A nanobody against a Kribbella recombinase family protein

The binder covered a largely helical surface of a recombinase family protein from Kribbella, together with a stretch of strand near the end of the chain. It was a 117-residue nanobody that used both its CDR loops and its framework. Every structure and binding outcome here was computed, and none was measured.

Target sequence, possibly a single domain of the protein: MTIIHGEIMEIKKPTRPFVAIYLRELKPMTASEMAHATSFLMTRARRRGFNPDEVEIFVEKLETAPAAFQKMADKLTERGERVMMIPSIKDLDGLGSPPLAVIEALTADRVEVLITGPVT

Starting nanobody: QVQLQESGGGLVQAGGSLRLSCKASGISVSNYVMTWYRQAPGKERELVALIARNGRTITVDSVKGRFTISRDNVQNTVYLEMNNLKPEDTAVYYCNAVDVNTGPEYWGQGTQVTVSS

Folding the sequences together gives this model.
């Protein structure tokens, strides 16, 4: 509820679209390979109508705890519309649950999961 | 003994439609994450669509809006409705069932879909 010029006025703040792209580093990637993967995924997000300013990429390192997944999940829970984009279900390996169990948990938490296909 | 039996593949012209069926025996499809995969010659097998146990579905970007996965718990069958088919959809389509709690994974034998230009 916001008061403007002595009148009570409810201004609904627009919820900016937010797309979380999750990319698992399944093997070490060069800077060139990472730039290519990023470009590929951004192109797919644009084809789906997402503004590049509203897309964030989370890269999970090979051998660490899933810190990037946790940061992504935290940001998604702050949104009314929860959209996650991944190249494949293999990118959900190593999260402590089978990839398909992760998918089920995401859908139960109202996350729209978009699968682009492998980075080419 | 668990069996997944695909059917409904065939030859179709571009722009046409097919419906694939996966009839399960030895399991109830409602207790599994059911998935359609496809494999074109010389390519890796890729996910096409899945239906979670809670009934929510996911389709891969390349077929979104054209393919629909559904489940009939009475007939114990999973379907893939394929519309506006393109030559790049040509592949062997496989039905897959995964029990995410205990780990068993089952595969059908595959059904060929060929889309001519």
């Amino acid at each position: 509820m916001t008061i403007i010029h002595g009148e009570i006025m409810e201004i609904k703040k627009p919820t900016r679209p937010f797309v979380a792209i999750y990319l698992r580093e399944l093997k070490p990637m060069t800077a060139s390979e990472m730039a290519h993967a990023t470009s590929f995924l951004m192109t797919r997000a644009r084809r789906r109508g997402f503004n590049p300013d509203e897309v964030e990429i989370f890269v999970e390192k090979l051998e660490t705890a899933p810190a990037a997944f946790q940061k992504m999940a935290d940001k998604l829970t702050e949104r009314g519309e929860r959209v996650m984009m991944i190249p494949s279900i293999k990118d959900l390996d190593g999260l402590g649950s089978p990839p398909l169990a992760v998918i089920e948990a995401l859908t139960a938490d109202r996350v729209e999961v978009l699968i682009t296909g492998p980075v080419t | 003994q668990v069996q997944l039996q695909e059917s409904g593949g065939g030859l179709v012209q571009a722009g046409g439609s097919l419906r694939l069926s996966c009839k399960a025996s030895g399991i109830s499809v409602s207790n599994y994450v059911m998935t359609w995969y496809r494999q074109a010659p010389g390519k890796e097998r890729e996910l096409v669509a899945l239906i979670a146990r809670n009934g929510r579905t996911i389709t891969v970007d390349s077929v979104k809006g054209r393919f629909t996965i559904s489940r009939d718990n009475v007939q114990n069958t999973v379907y893939l409705e394929m519309n506006n088919l393109k030559p790049e959809d040509t592949a062997v389509y496989y039905c897959n069932a995964v029990d995410v709690n205990t780990g068993p994974e089952y595969w059908g034998q595959g059904t060929q879909v060929t889309v001519s230009s």

Residues are numbered sequentially along each chain, without an antibody numbering scheme. In the starting model, the binder's CDR2 lay against target I103, E104 and T107 and reached strand residues V113 and I115. CDR3 covered target L100 and A101, while the framework met target I89, I115, R44 and R48. Each design was built on the best one so far, the baseline, and compared with it. All replacements were in the binder.

1. Judged against the baseline, R56S/V100L conferred diminished predicted binding. In CDR2, serine still touched target T107 but lost the arginine's hydrogen bond to its backbone. In CDR3, leucine kept the valine's contacts with target L100 and A101 and added E104. The lost bond may have outweighed the added packing, though the replacements were not tested separately.

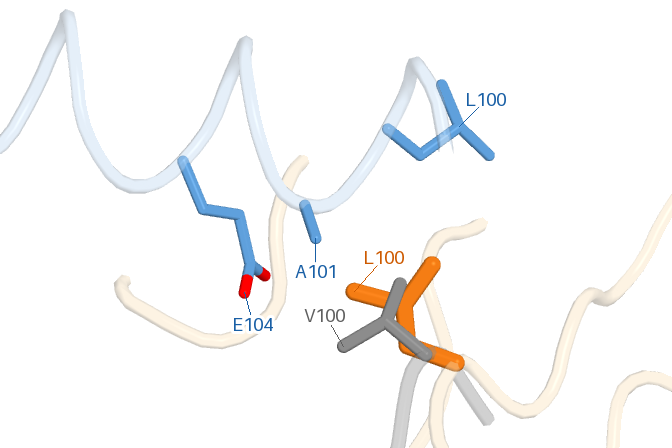
V100L beside target L100, A101 and E104, with the old side chain in gray, the new one in orange and target residues in blue. The close-ups each come from a single predicted structure, whose polar contacts are dashed; some don't hold up in repeat predictions, and the text doesn't count them.

2. The binder with Y32H/G103H was a stronger predicted hit and became the baseline. Position 32 in CDR1 made no steady contact as either residue. In CDR3, where glycine had offered no side chain, histidine packed against target P98, and framework Y37 also gained contact with target I89. A ring resting on proline was a plausible source of the gain, but an indirect contribution from H32 could not be excluded.

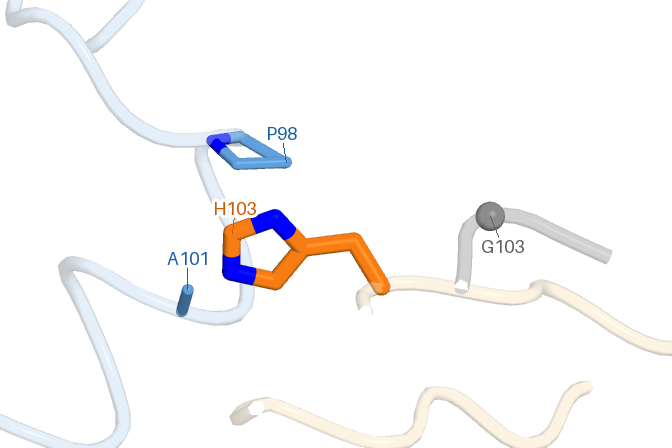
G103H with target P98 and A101.

3. A52V/R53Q appeared to compromise binding severely, and the prediction no longer settled on a reliable complex. In the baseline, CDR2 residue A52 had grazed target E104 and T107, while R53 packed on E104 and held it through a salt bridge and a backbone hydrogen bond. Glutamine removed the charge, and the branched valine may have crowded the helix, but neither effect could be singled out.

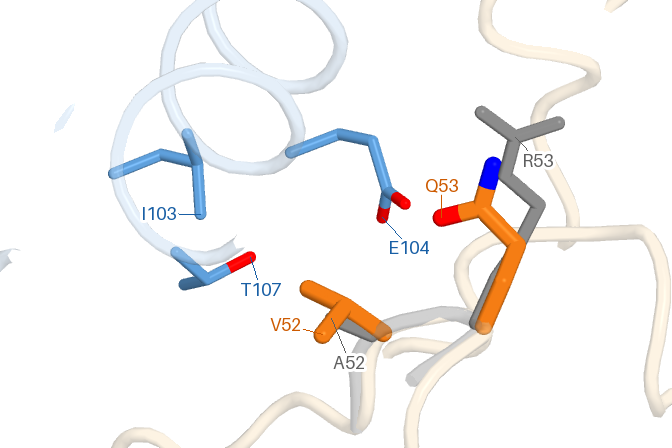
R53Q and A52V laid onto the earlier design's pose, with target I103, E104 and T107.

4. The I58S/N96R variant was predicted to be much less able to bind. I58 in CDR2 had lain across target I103, V113 and I115, a hydrophobic patch between helix and strand. Serine traded that packing for a hydrogen bond to the V113 backbone, and binder Y37 and L47 both lost target I89. Position 96 in CDR3 only brushed target L100 before and after. Uncovering the patch seemed the likelier cost, although the new arginine may have contributed.

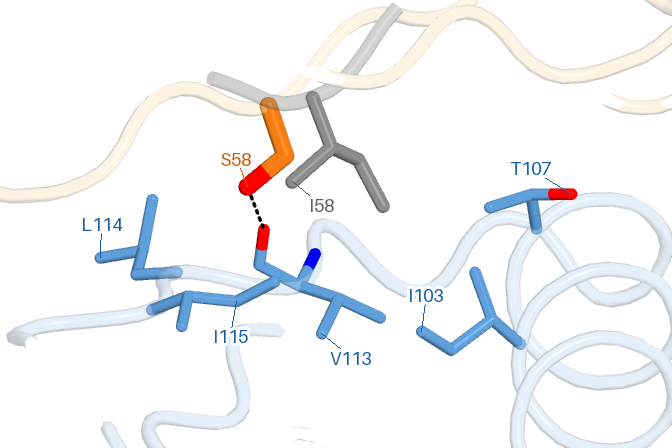
I58S with target I103, T107, V113, L114 and I115.

5. Incorporating L50R/N96A sharply reduced predicted affinity, leaving no trustworthy binding mode. L50 in CDR2 had packed against target I103, whereas N96 had made only glancing contact with target L100. Burying a long, charged side chain against isoleucine would be costly, so I suspected position 50, though this pair could not establish it.

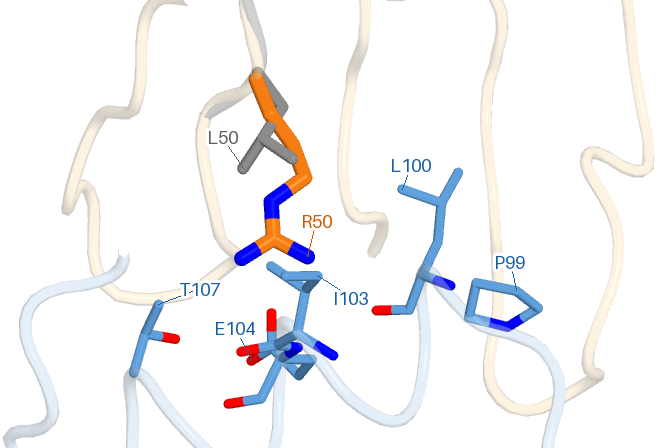
L50R laid onto the earlier design's pose, with target P99, L100, I103, E104 and T107.

6. R53Q/I58Q conferred greatly diminished predicted binding, and the binder could not be placed with confidence. The pair altered neighboring parts of the interface at once, removing the charge opposite target E104 and putting a polar amide where isoleucine had covered target I103, V113 and I115. Either could have been responsible.

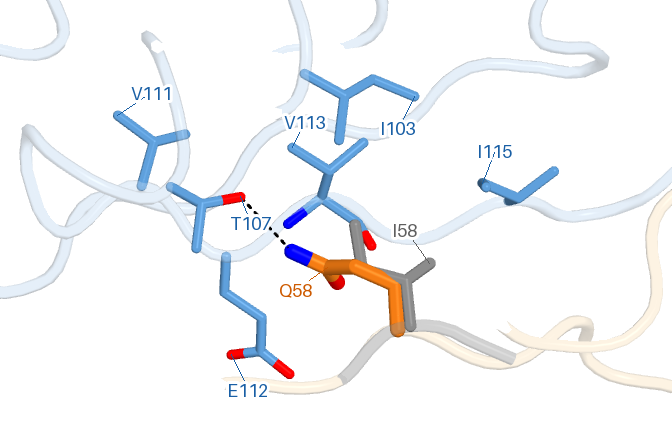
I58Q with target I103, T107, V111, E112, V113 and I115.

7. The binder with A52S/I58V was a comparable predicted hit to the baseline, which stayed in place. Serine, like alanine, only skimmed target E104 and T107. Valine lost target I103 but still packed on V113 and I115. This suggested that position 58 could be shortened provided it kept a nonpolar surface against the strand.

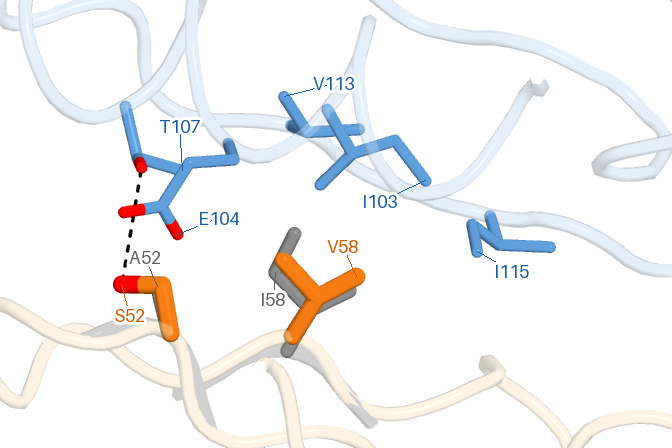
I58V and A52S with target I103, E104, T107, V113 and I115.

8. L50H alone appeared to compromise predicted binding badly. Histidine still contacted target I103, and binder L47 gained target I115, but R53 lost its backbone hydrogen bond to target E104 and I58 came off I103. A flat, polar ring evidently made a poor substitute for leucine here, perhaps because it shifted CDR2 against the helix.

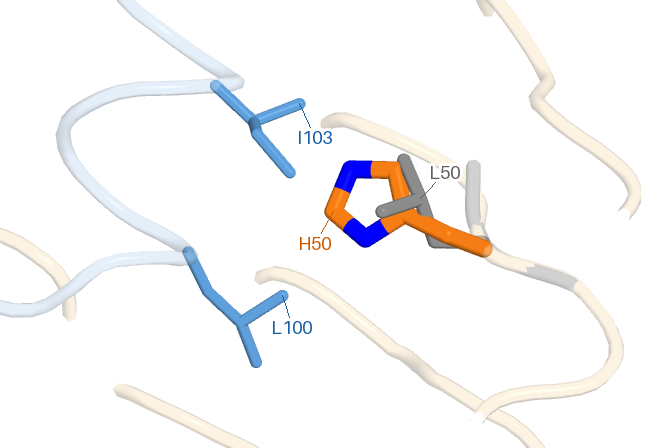
L50H with target L100 and I103.

9. The L50V/H103I variant was expected to be less able to bind. Valine only grazed target L100 and I103, where leucine had packed against I103. Isoleucine in CDR3 made no steady contact, giving up the histidine's hold on target P98, and binder Y37 lost target I89. Both replacements thinned the interface, so the cost could not be assigned to one.

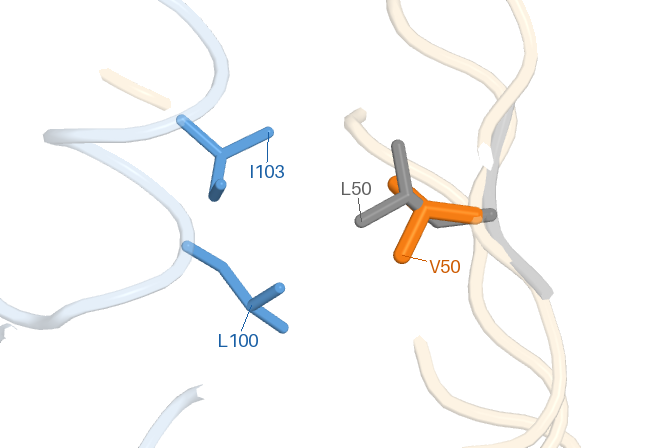
L50V with target L100 and I103.

10. Incorporating R53M/I58N greatly reduced predicted affinity. Methionine kept the packing and backbone hydrogen bond to target E104, without the salt bridge. Asparagine hydrogen-bonded to target T107 and the V113 backbone and still touched V113, but let go of I103 and I115. Binder K64 also gained a salt bridge to target E112. As with serine at 58, new polar bonds did not seem to repay lost hydrophobic cover, though methionine's share was unknown.

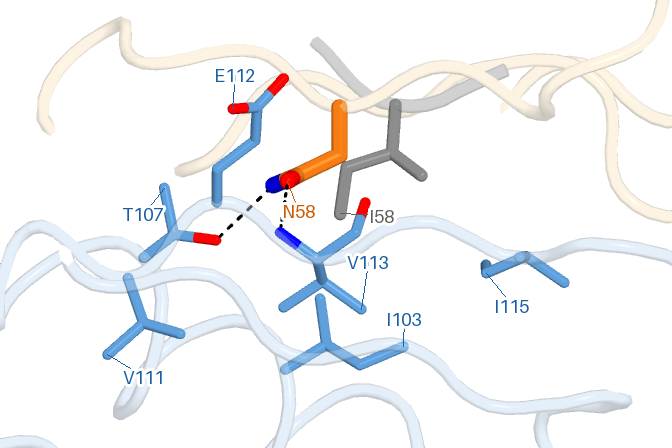
I58N with target I103, T107, V111, E112, V113 and I115.

11. Judged against the baseline, N54R conferred essentially no change in predicted binding and was not kept. This CDR2 asparagine had lightly touched target E104, T107 and A108, and arginine packed against A108. So small a partner presumably offered the long side chain little to gain.

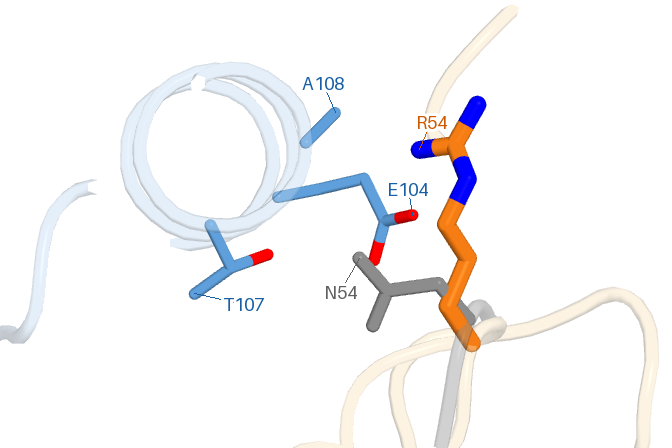
N54R with target E104, T107 and A108.

12. The binder with R53E/N54Y was a far weaker predicted hit, with no dependable docked structure. Glutamate put a negative charge where arginine had paired with target E104, making repulsion a reasonable explanation. Tyrosine also added bulk where asparagine had just reached target E104, T107 and A108, and its effect was not isolated.

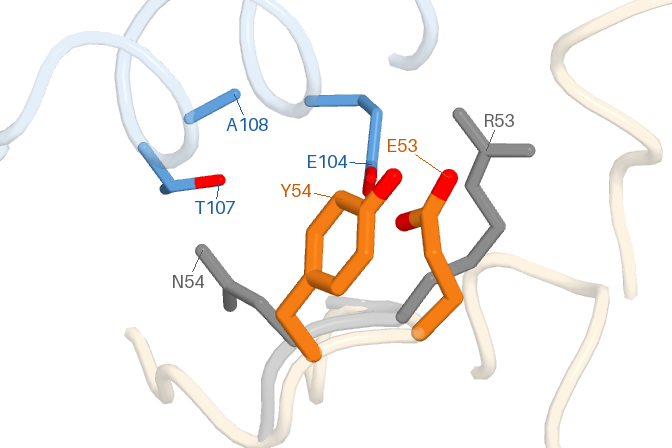
N54Y and R53E laid onto the earlier design's pose, with target E104, T107 and A108.

13. V100H/H103M appeared to compromise binding heavily in the prediction. Valine had packed on target A101 and E104, but histidine in its place barely reached E104. Methionine at 103 lost target P98 and found no steady partner. Binder T102 picked up target P98 and A101, which suggested that CDR3 had rearranged without recovering what the original side chains provided.

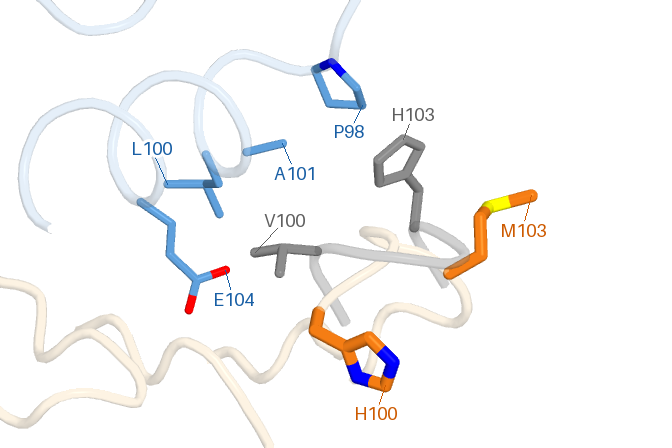
V100H and H103M with target P98, L100, A101 and E104.

14. The R53L variant was predicted to be better able to bind and became the baseline. Leucine kept the backbone hydrogen bond and the packing against target E104, while the salt bridge disappeared and binder I58 lost target I103. The salt bridge was therefore dispensable, and its loss alone was unlikely to explain the earlier setbacks involving position 53. The contacts did not explain the gain, though a compact side chain may be cheaper to fix in place than a flexible, solvated arginine.

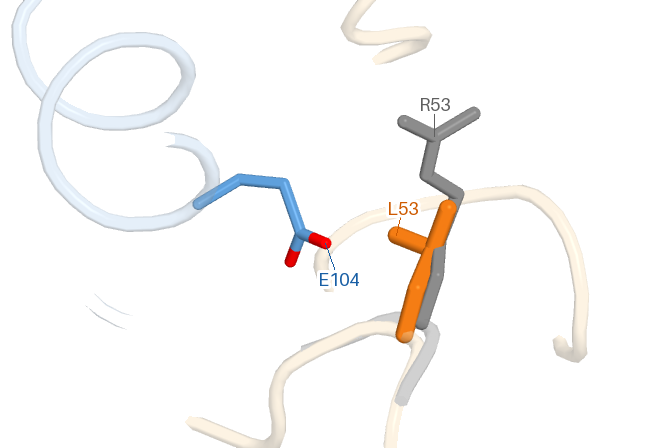
R53L with target E104.

15. Incorporating V98K sharply reduced predicted affinity. Lysine in CDR3 still packed on target L100, but the surrounding contacts shifted. Binder V33 lost target E104, L50 lost target I103, and binder E44 lost its salt bridge to target K90. New hydrogen bonds from N54 and R56 to target T107, and I58's return to target I103, did not compensate. A long, charged side chain against leucine probably disturbed how the binder sat.

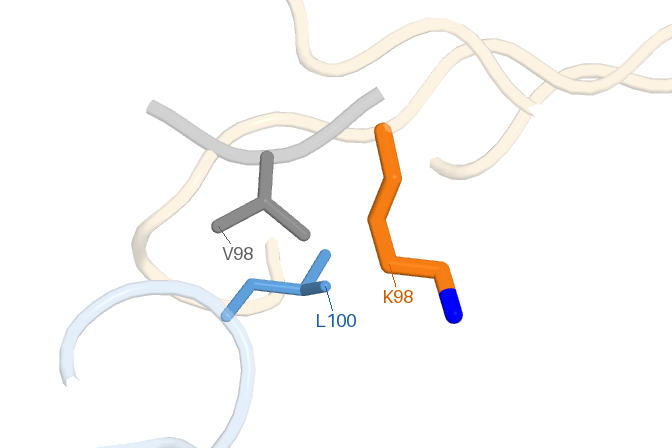
V98K with target L100.

16. L50I/N54R conferred improved predicted binding and became the baseline. Isoleucine kept target I103 and also packed against target L100, while arginine exchanged a faint contact with target T107 for packing on A108. Since N54R alone had been neutral, the broader hydrophobic contact at 50 was the likelier cause. That earlier comparison had been made before R53L, however, so the arginine might have helped here.

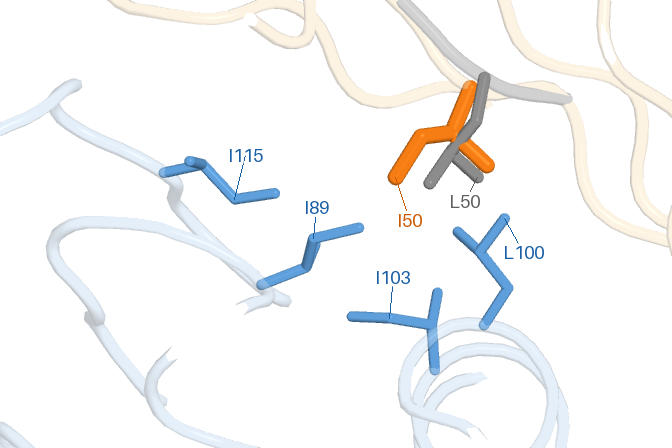
L50I with target I89, L100, I103 and I115.

17. The binder with L53P/V100F was a far weaker predicted hit and yielded no convincing complex. Leucine had packed on target E104 and bonded to it through the backbone, whereas proline lacks an amide hydrogen and constrains the loop. Phenylalanine put a large ring where valine had fitted against target A101 and E104. Either change could have disrupted the fit.

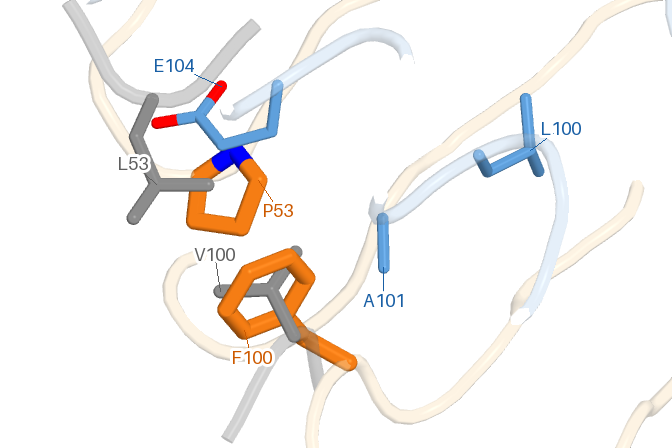
V100F and L53P with target L100, A101 and E104.

The best design overall was design 16, carrying Y32H/L50I/R53L/N54R/G103H. Its interface was modelled with confidence, and its predicted binding was far better than that of the starting nanobody.

Final nanobody: QVQLQESGGGLVQAGGSLRLSCKASGISVSNHVMTWYRQAPGKERELVAIIALRGRTITVDSVKGRFTISRDNVQNTVYLEMNNLKPEDTAVYYCNAVDVNTHPEYWGQGTQVTVSS

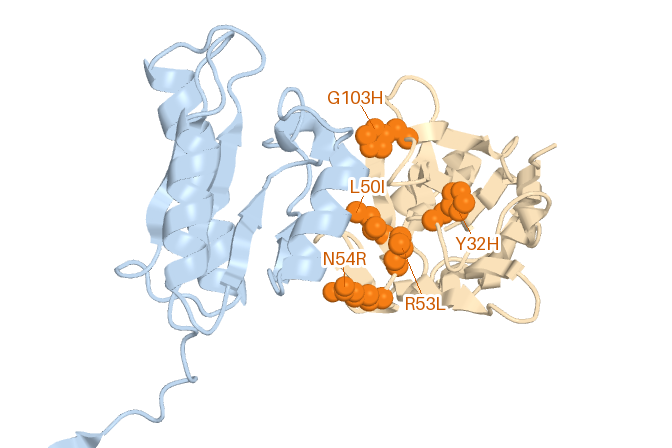
The whole final complex, with the target in pale blue, the binder in pale orange and side chains that differ from the start as orange spheres.

For this target, the predictions favored aliphatic cover of its hydrophobic surface: isoleucine or leucine at binder position 50 against target I103, isoleucine or valine at 58 against V113 and I115, and valine at 98 against target L100. Around target E104, they favored leucine at binder position 53 with its backbone hydrogen bond intact, and a compact valine at 100. Histidine at binder position 103, resting on target P98, was worth keeping, while 54 accepted asparagine or arginine.

The final framework also contributed, with L47 on target I89, V60 on target I115, E44 paired with target K90, and D61 paired with target R44 and R48 and backbone-bonded to I115. These positions were never varied, so their importance remained untested.

The clearest things to avoid were histidine at binder position 50 and lysine at 98, each predicted to be very damaging alone. Paired replacements also argued, less directly, against arginine or valine at 50, polar residues at 58, glutamine, glutamate or proline at 53, and larger side chains at 100. Overall, the predictions favored close nonpolar packing over extra hydrogen bonds or charges gained at its expense.